# Substitutions in a minibinder against a Mu-like prophage protein

The target is the Mu-like prophage FluMu N-terminal domain-containing protein from Pseudomonadota.

Target sequence: MIIVTNASDNDIRRAAVTFKPGENKFKTGELSDGKRAQISAHPKLKVVVVEDRPIETKAQPKAQEKKS

Starting binder sequence: SMLEDFKEMVETIIRIAEEEKKESDKKKEIEEFIRGLNELKRETEELLSLPGYKISEKELEKFEERADALWDKLAKSSPEVVESLLERIEANQ

A model of the two together, with the target as the first chain:
């Protein structure tokens, strides 16, 4: 998972993506290395790469699928 | 302007890539990457010199896609360099 934090109060556009103020979350692989680099070079955007959550998180995906 | 922002981004990446080149075993690959970025920089400078020119989002996307392609090429030949560059850029905030 990649989290891009827009530290400004306004939408910011870079690399064909618009970032709302605050945290913007992306799946691993959704942003190419080139897009990450272009985004990270913006002074108001901070990029943090986090290990993908295990799909087997018990509290979430399986329980919801059963109930819907 | 959006085009000036793009040029400044390219200049930042070039500066960081020059520092990585000093420490890397992949100097030739990094030089090719920098050469491609310098081509992009020159093209943006030419457009910025045109009186009244305003880049559209569609045209800016073409420049951003070309930058992305340079990153992709470097990642295929030298993935460890791309990881190092990303760390440098993210730390440079």
């Amino acid at each position: 998972m990649i989290i891009v934090t827009n530290a400004s109060d306004n939408d910011i556009r870079r690399a064909a993506v618009t970032f709302k103020p605050g945290e913007n979350k992306f799946k691993t692989g959704e942003l190419s290395d080139g897009k990450r680099a272009q985004i990270s070079a913006h002074p108001k955007l901070k990029v943090v790469v986090v290990e993908d959550r295990p799909i087997e998180t018990k509290a979430q995906p399986k329980a919801q699928e059963k109930k819907s | 302007s959006m085009l000036e922002d793009f040029k400044e981004m390219v200049e930042t990446i070039i500066r960081i890539a020059e520092e990585e080149k000093k420490e890397s075993d992949k100097k030739k690959e990094i030089e090719e990457f920098i050469r491609g970025l310098n081509e992009l920089k020159r093209e943006t400078e030419e457009l910025l010199s045109l009186p009244g020119y305003k880049i559209s989002e569609k045209e800016l996307e073409k420049f951003e896609e070309r930058a992305d392609a340079l990153w992709d090429k470097l990642a295929k030949s030298s993935p460890e360099v791309v990881e190092s560059l990303l760390e440098r850029i993210e730390a440079n905030q």

All structures and binding effects described here are computed, and none has been measured.

## Helix 3 and the two ends of the binder

What does p.Asp5Thr/p.Phe6Leu/p.Asp68Leu do to the starting binder?

Computed binding drops sharply, and no reliable complex emerges, so the starting design remains the parent. Binder residues 5 and 6 only graze the target, whereas Asp68 in helix 3 hydrogen-bonds to target Ser32 and rests on Gly34. Leucine's side chain cannot make that bond, a plausible cost, though three substitutions share the blame.

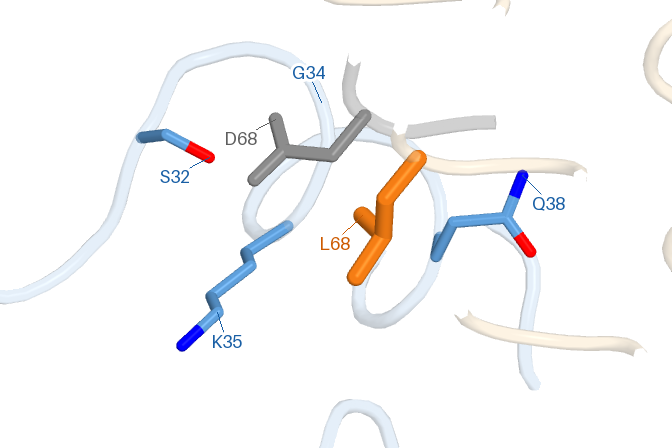
Close-up of p.Asp68Leu near target Ser32, Gly34 and Gln38, with the old side chain gray, the new one orange and target residues blue. The close-ups each come from a single predicted structure, whose polar contacts are dashed; the text follows the consensus of the predictions, so the two can differ.

How does p.Gln93Asn, at the binder's C-terminus, compare?

It scores level with the parent and is not kept. Gln93 hydrogen-bonds to the target backbone at Ser40 and Leu45 and touches Lys46. The shorter asparagine bonds to the backbone at Ser40 and His42, apparently an even trade.

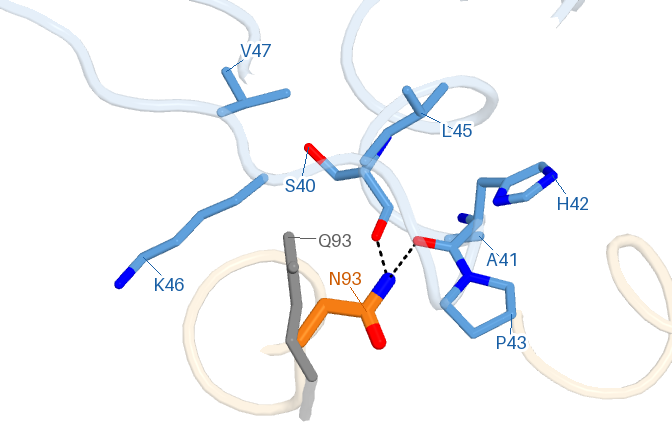
Close-up of p.Gln93Asn near target Ser40, His42, Leu45 and Lys46.

What follows from p.Glu64Asn/p.Ala75Leu/p.Leu86Arg?

The variant is expected to be a weaker binder. In helix 3, Glu64 forms a salt bridge with target Arg13 and hydrogen-bonds to the backbone of Ala15 and Ala16. Asparagine trades these for hydrogen bonds to Arg13 and Arg14. Binder Arg86 pairs with target Asp33 but sits near the like-charged Arg36, and Leu75 makes no lasting contact. Binder Asp5 gains a salt bridge to target Lys44 while Asp68 loses its contacts, suggesting a shifted pose.

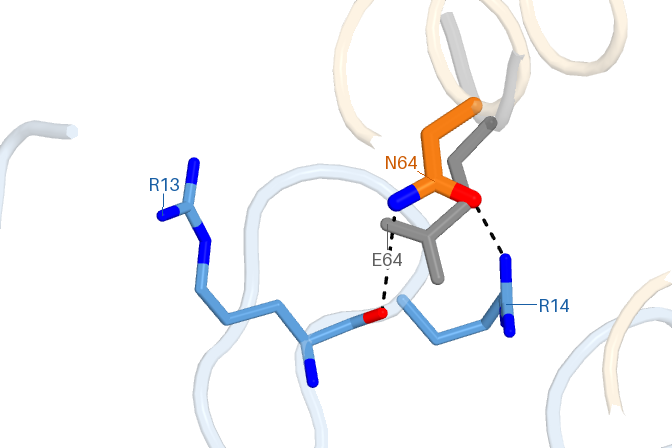
Close-up of p.Glu64Asn near target Arg13 and Arg14, with the old binder laid onto the new pose.

What happens with p.Asp68Tyr alone?

It scores far below the parent. The ring reaches target Ala15, Lys35 and Gln38, but the hydrogen bond to Ser32 disappears, and binder Glu64 loses its hold on target Ala15. A bulky residue here seems to disrupt more than it adds.

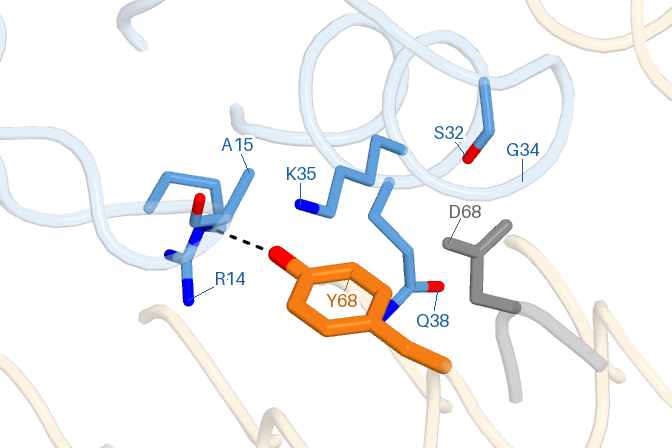
Close-up of p.Asp68Tyr near target Ala15, Ser32, Lys35 and Gln38.

## Around the target's Asp33 and Arg13

Does p.Lys62Asp/p.Leu86Lys/p.Ala91Glu help or hurt?

It is expected to hurt. Binder positions 62 and 91 have no lasting target contact before or after. In helix 4, Leu86 lies against target Asp33, Arg36 and Ala37; lysine exchanges that packing for a salt bridge to Asp33, uncomfortably close to Arg36. Binder Glu90 also loses its bridge to that arginine. A positive charge probably suits this mixed-charge patch poorly.

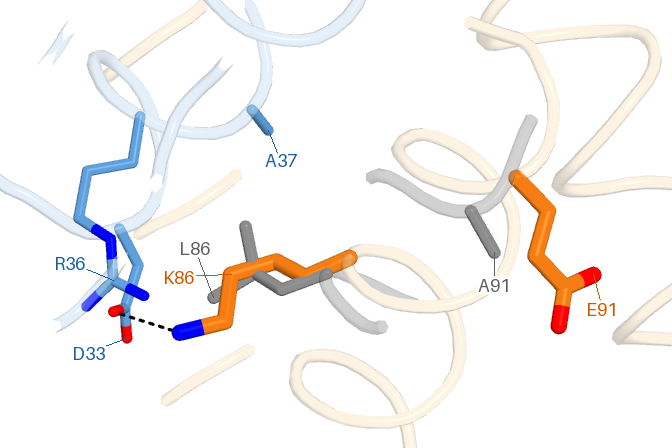
Close-up of p.Leu86Lys/p.Ala91Glu with target Asp33, Arg36 and Ala37.

How does p.Glu61Trp fare in helix 3?

Computed binding goes down. Both side chains touch target Ala16, so the contacts offer no clear explanation. Losing a negative charge near target Arg13 may matter.

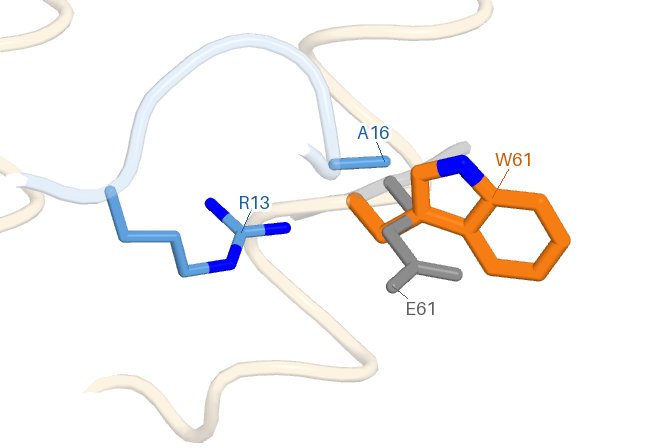
Close-up of p.Glu61Trp near target Arg13 and Ala16.

And p.Leu60Pro, one residue earlier?

The design is less likely to bind, by the model. Leu60 only brushes target Arg13, but proline lacks the backbone NH that a helix needs. Distortion of helix 3 could explain why binder Glu61 leaves target Ala16, Glu64 loses its salt bridge and Asp68 lifts off target Gly34.

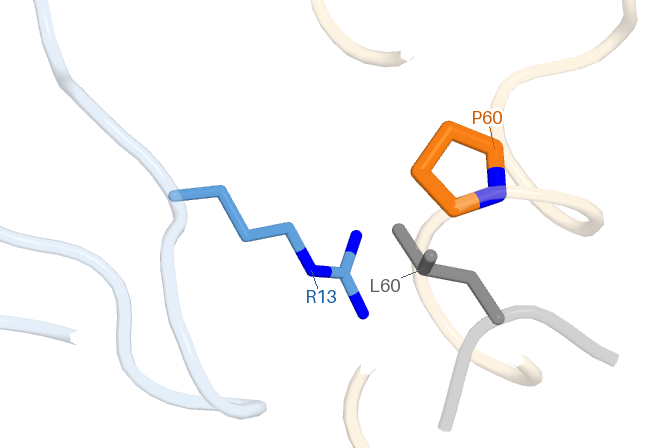
Close-up of p.Leu60Pro near target Arg13.

What is the effect of p.Asp5Pro/p.Glu64Leu/p.Leu86Val?

It is expected to hurt badly, and the binder's placement becomes uncertain. Leucine cannot reproduce the salt bridge and side-chain hydrogen bonds of Glu64, valine shortens the reach of position 86, and proline may disturb helix 1. Their effects cannot be separated.

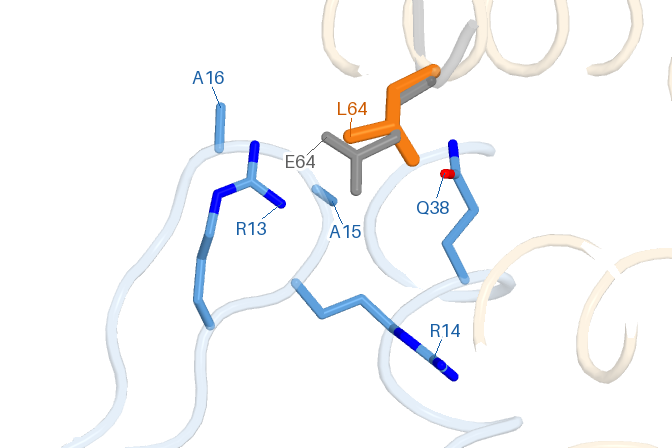
Close-up of p.Glu64Leu near target Arg13, Ala15, Ala16 and Gln38, with the variant laid onto the earlier design's pose.

Where does p.Leu60Gln/p.Asp68His/p.Glu90Phe land?

It scores far below the parent, without a dependable complex. Besides altering binder position 60, at the fringe, it removes two acids: Asp68, the partner of target Ser32, and Glu90, the partner of target Arg36. Either loss could contribute.

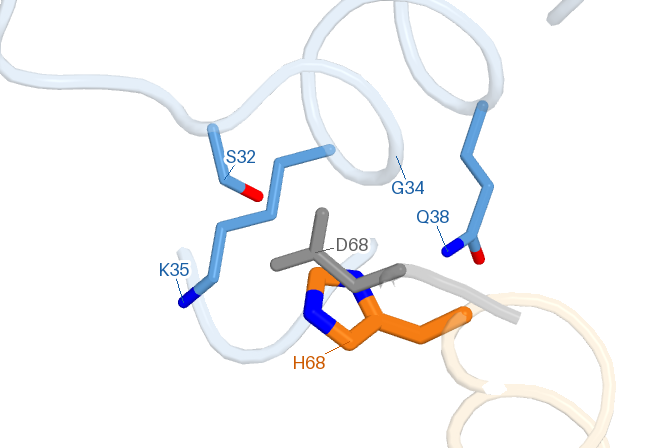
Close-up of p.Asp68His near target Ser32, Gly34 and Gln38.

## Helix 4 and its neighbors against the target's helix

What does p.Ile89Tyr do?

Computed binding falls steeply, and the model finds no convincing arrangement. Binder Ile89 nestles against Ala37, Ser40 and Ala41 on the target's helix. Those small side chains let the helices approach closely, probably leaving too little room for an aromatic ring.

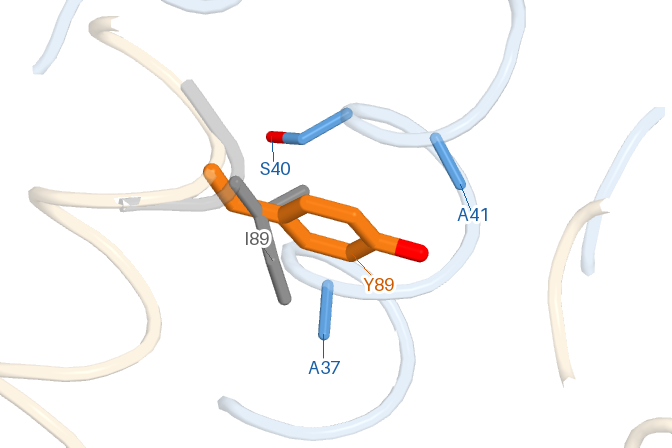
Close-up of p.Ile89Tyr near target Ala37, Ser40 and Ala41.

What about p.Leu86Phe/p.Ile89Trp/p.Gln93Ala?

This is expected to be a much weaker binder. Both rings touch the same target residues as their predecessors, but Ala93 gives up the terminal hydrogen bonds and binder Glu90 loses target Arg36. Crowding would fit the tyrosine result, though this trial does not isolate it.

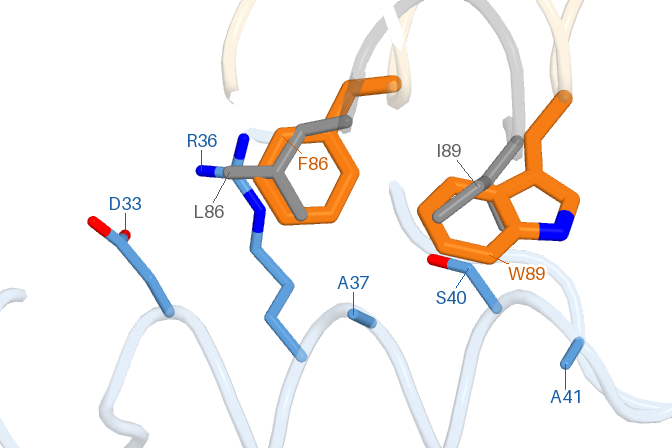
Close-up of p.Leu86Phe/p.Ile89Trp near target Asp33, Arg36, Ala37, Ser40 and Ala41.

How does p.Glu90Phe behave by itself?

It scores below the parent. Phenylalanine reaches target Val47 but surrenders the salt bridge with Arg36, and the nonpolar contact seems insufficient compensation. The decline is smaller than in the earlier triple, implicating the other substitutions there too.

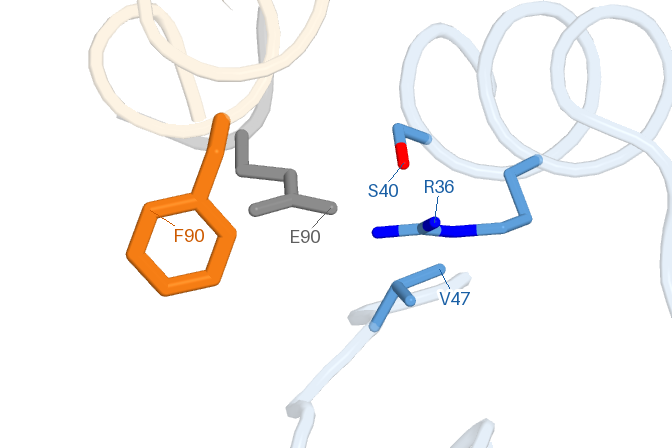
Close-up of p.Glu90Phe near target Arg36, Ser40 and Val47.

What comes of p.Asp68Ser/p.Val82Ala/p.Leu86Thr?

Computed binding declines. Binder Ser68 still touches target Gly34 but hydrogen-bonds to Gln38 instead of Ser32. The smaller Ala82 and Thr86 lose their hold around target Asp33, and binder Ile89 slips off target Ala37. Helix 4 may need more bulk than this.

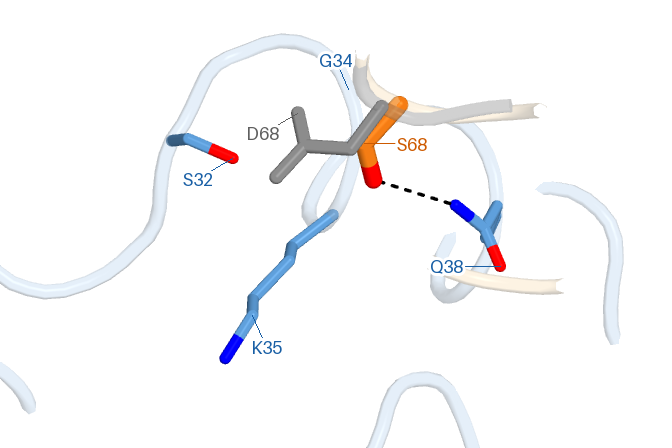
Close-up of p.Asp68Ser near target Ser32, Gly34 and Gln38.

Which way does p.Leu60Ile/p.Glu61Leu/p.Ile89Asn move the prediction?

The variant is less likely to bind, by the model. Binder Ile60 remains marginal, and Leu61 touches target Arg13 and Ala16 without offering a charge. Asn89 replaces nonpolar packing with hydrogen bonds to target Ser40 and the Ala37 backbone. Burying an amide costs it its bonds to water, so this may be a poor exchange.

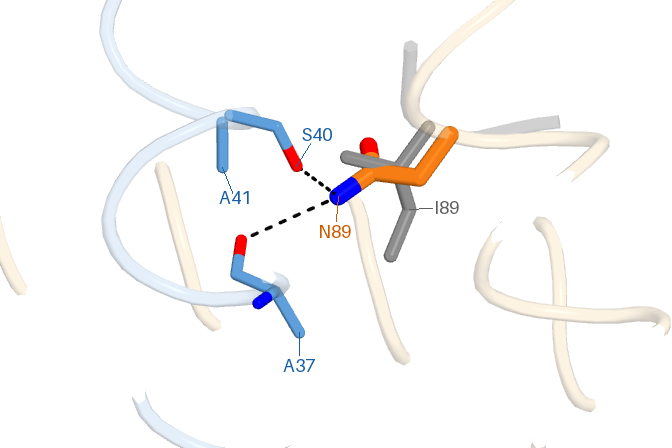
Close-up of p.Ile89Asn near target Ala37, Ser40 and Ala41.

## The target's Gln38 and Ala37, and the binder's periphery

What does p.Ala67Val bring to helix 3?

It is expected to help, and the variant becomes the parent. Alanine scarcely reaches target Gln38, whereas valine sits against it. The two added methyl groups probably fill a small gap while leaving the nearby polar contacts in place.

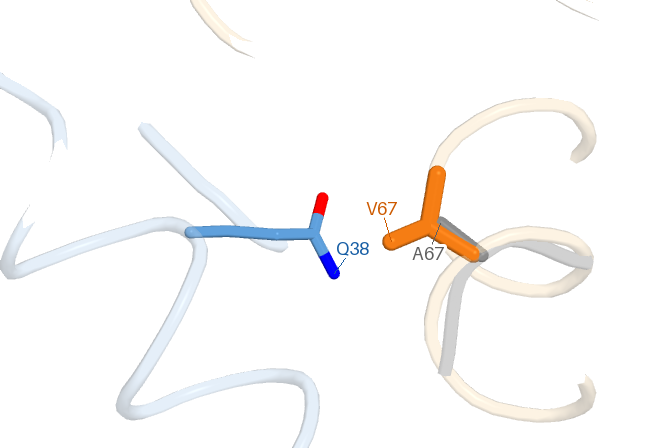
Close-up of p.Ala67Val near target Gln38.

How does p.Asp25Pro/p.Trp71Phe/p.Leu86Ile compare with that parent?

It scores above it, and all three substitutions carry forward. Binder Pro25 lies in a loop off the interface. Phe71 covers target Gly34 and Ala37 as tryptophan did, while Ile86 keeps only target Asp33. The contacts do not explain the gain; a stiffer loop or a better-fitting ring might.

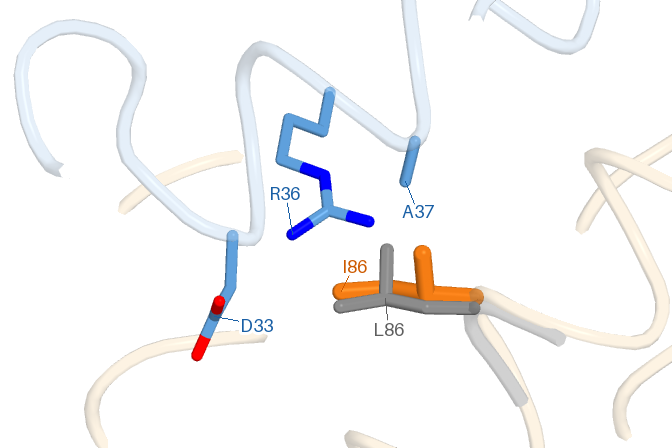
Close-up of p.Leu86Ile near target Asp33, Arg36 and Ala37.

What is the result of p.Lys22Arg/p.Lys54Arg/p.Lys73Ser?

Computed binding is essentially unchanged, and the parent stays. These binder positions, in helix 1, a loop and helix 3, make no sustained target contact with either side chain.

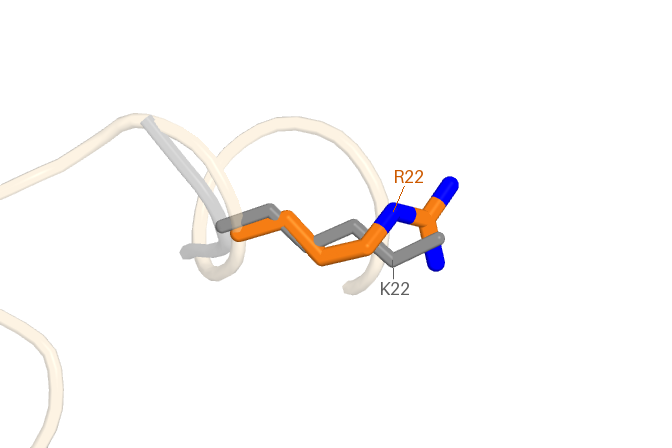
Close-up of p.Lys22Arg, with no target residue near enough to be drawn.

What happens with p.Ala69Ser/p.Ile86Leu/p.Ile89Leu?

Computed binding goes up, and all three are kept. Restoring binder Leu86 recovers contact with target Arg36 and Ala37. Leu89 lies on target Ala37 and Ala41, no longer on Ser40, and binder Thr12 now meets that same Ala41. Binder Ser69 stays off the interface. Better seating of helix 4 is plausible, but no single substitution can be credited.

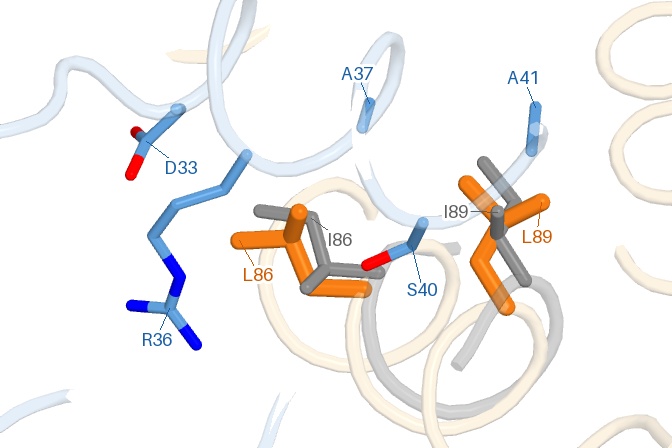
Close-up of p.Ile86Leu/p.Ile89Leu near target Asp33, Arg36, Ala37, Ser40 and Ala41.

## What the target wants from a binder

That last variant is the best overall. It carries p.Asp25Pro/p.Ala67Val/p.Ala69Ser/p.Trp71Phe/p.Ile89Leu, has a confidently modelled interface, and is expected to be a much stronger binder than the starting design.

Final binder sequence: SMLEDFKEMVETIIRIAEEEKKESPKKKEIEEFIRGLNELKRETEELLSLPGYKISEKELEKFEERVDSLFDKLAKSSPEVVESLLERLEANQ

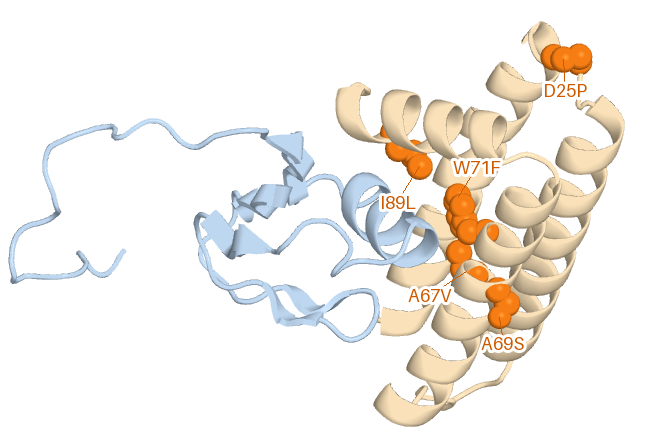
The whole final complex, with the target pale blue, the binder pale orange and side chains that differ from the start as orange spheres.

The predictions favor a closely fitted nonpolar center. Binder Phe71 covers target Gly34 and Ala37, while medium aliphatic side chains, Val82, Leu86 and Leu89, follow the target's helix from Asp33 to Ala41. Binder Met9, Ile13 and Val67 surround target Gln38, and valine at 67 is the only gain traced to a single substitution.

Around that center, the predictions favor acids. Binder Glu61 and Glu64 pair with target Arg13, with Glu64 also bonding to the Ala15 and Ala16 backbone. Binder Asp68 bonds to target Ser32 and the Gly34 backbone, and binder Glu90 pairs with target Arg36.

The predictions argue against aromatic rings at binder positions 61, 68, 89 and 90, and against proline at 60 within helix 3. With less certainty, because these came in combinations, they also disfavor replacing Glu64, a positive or small residue at 86, and a polar one at 89.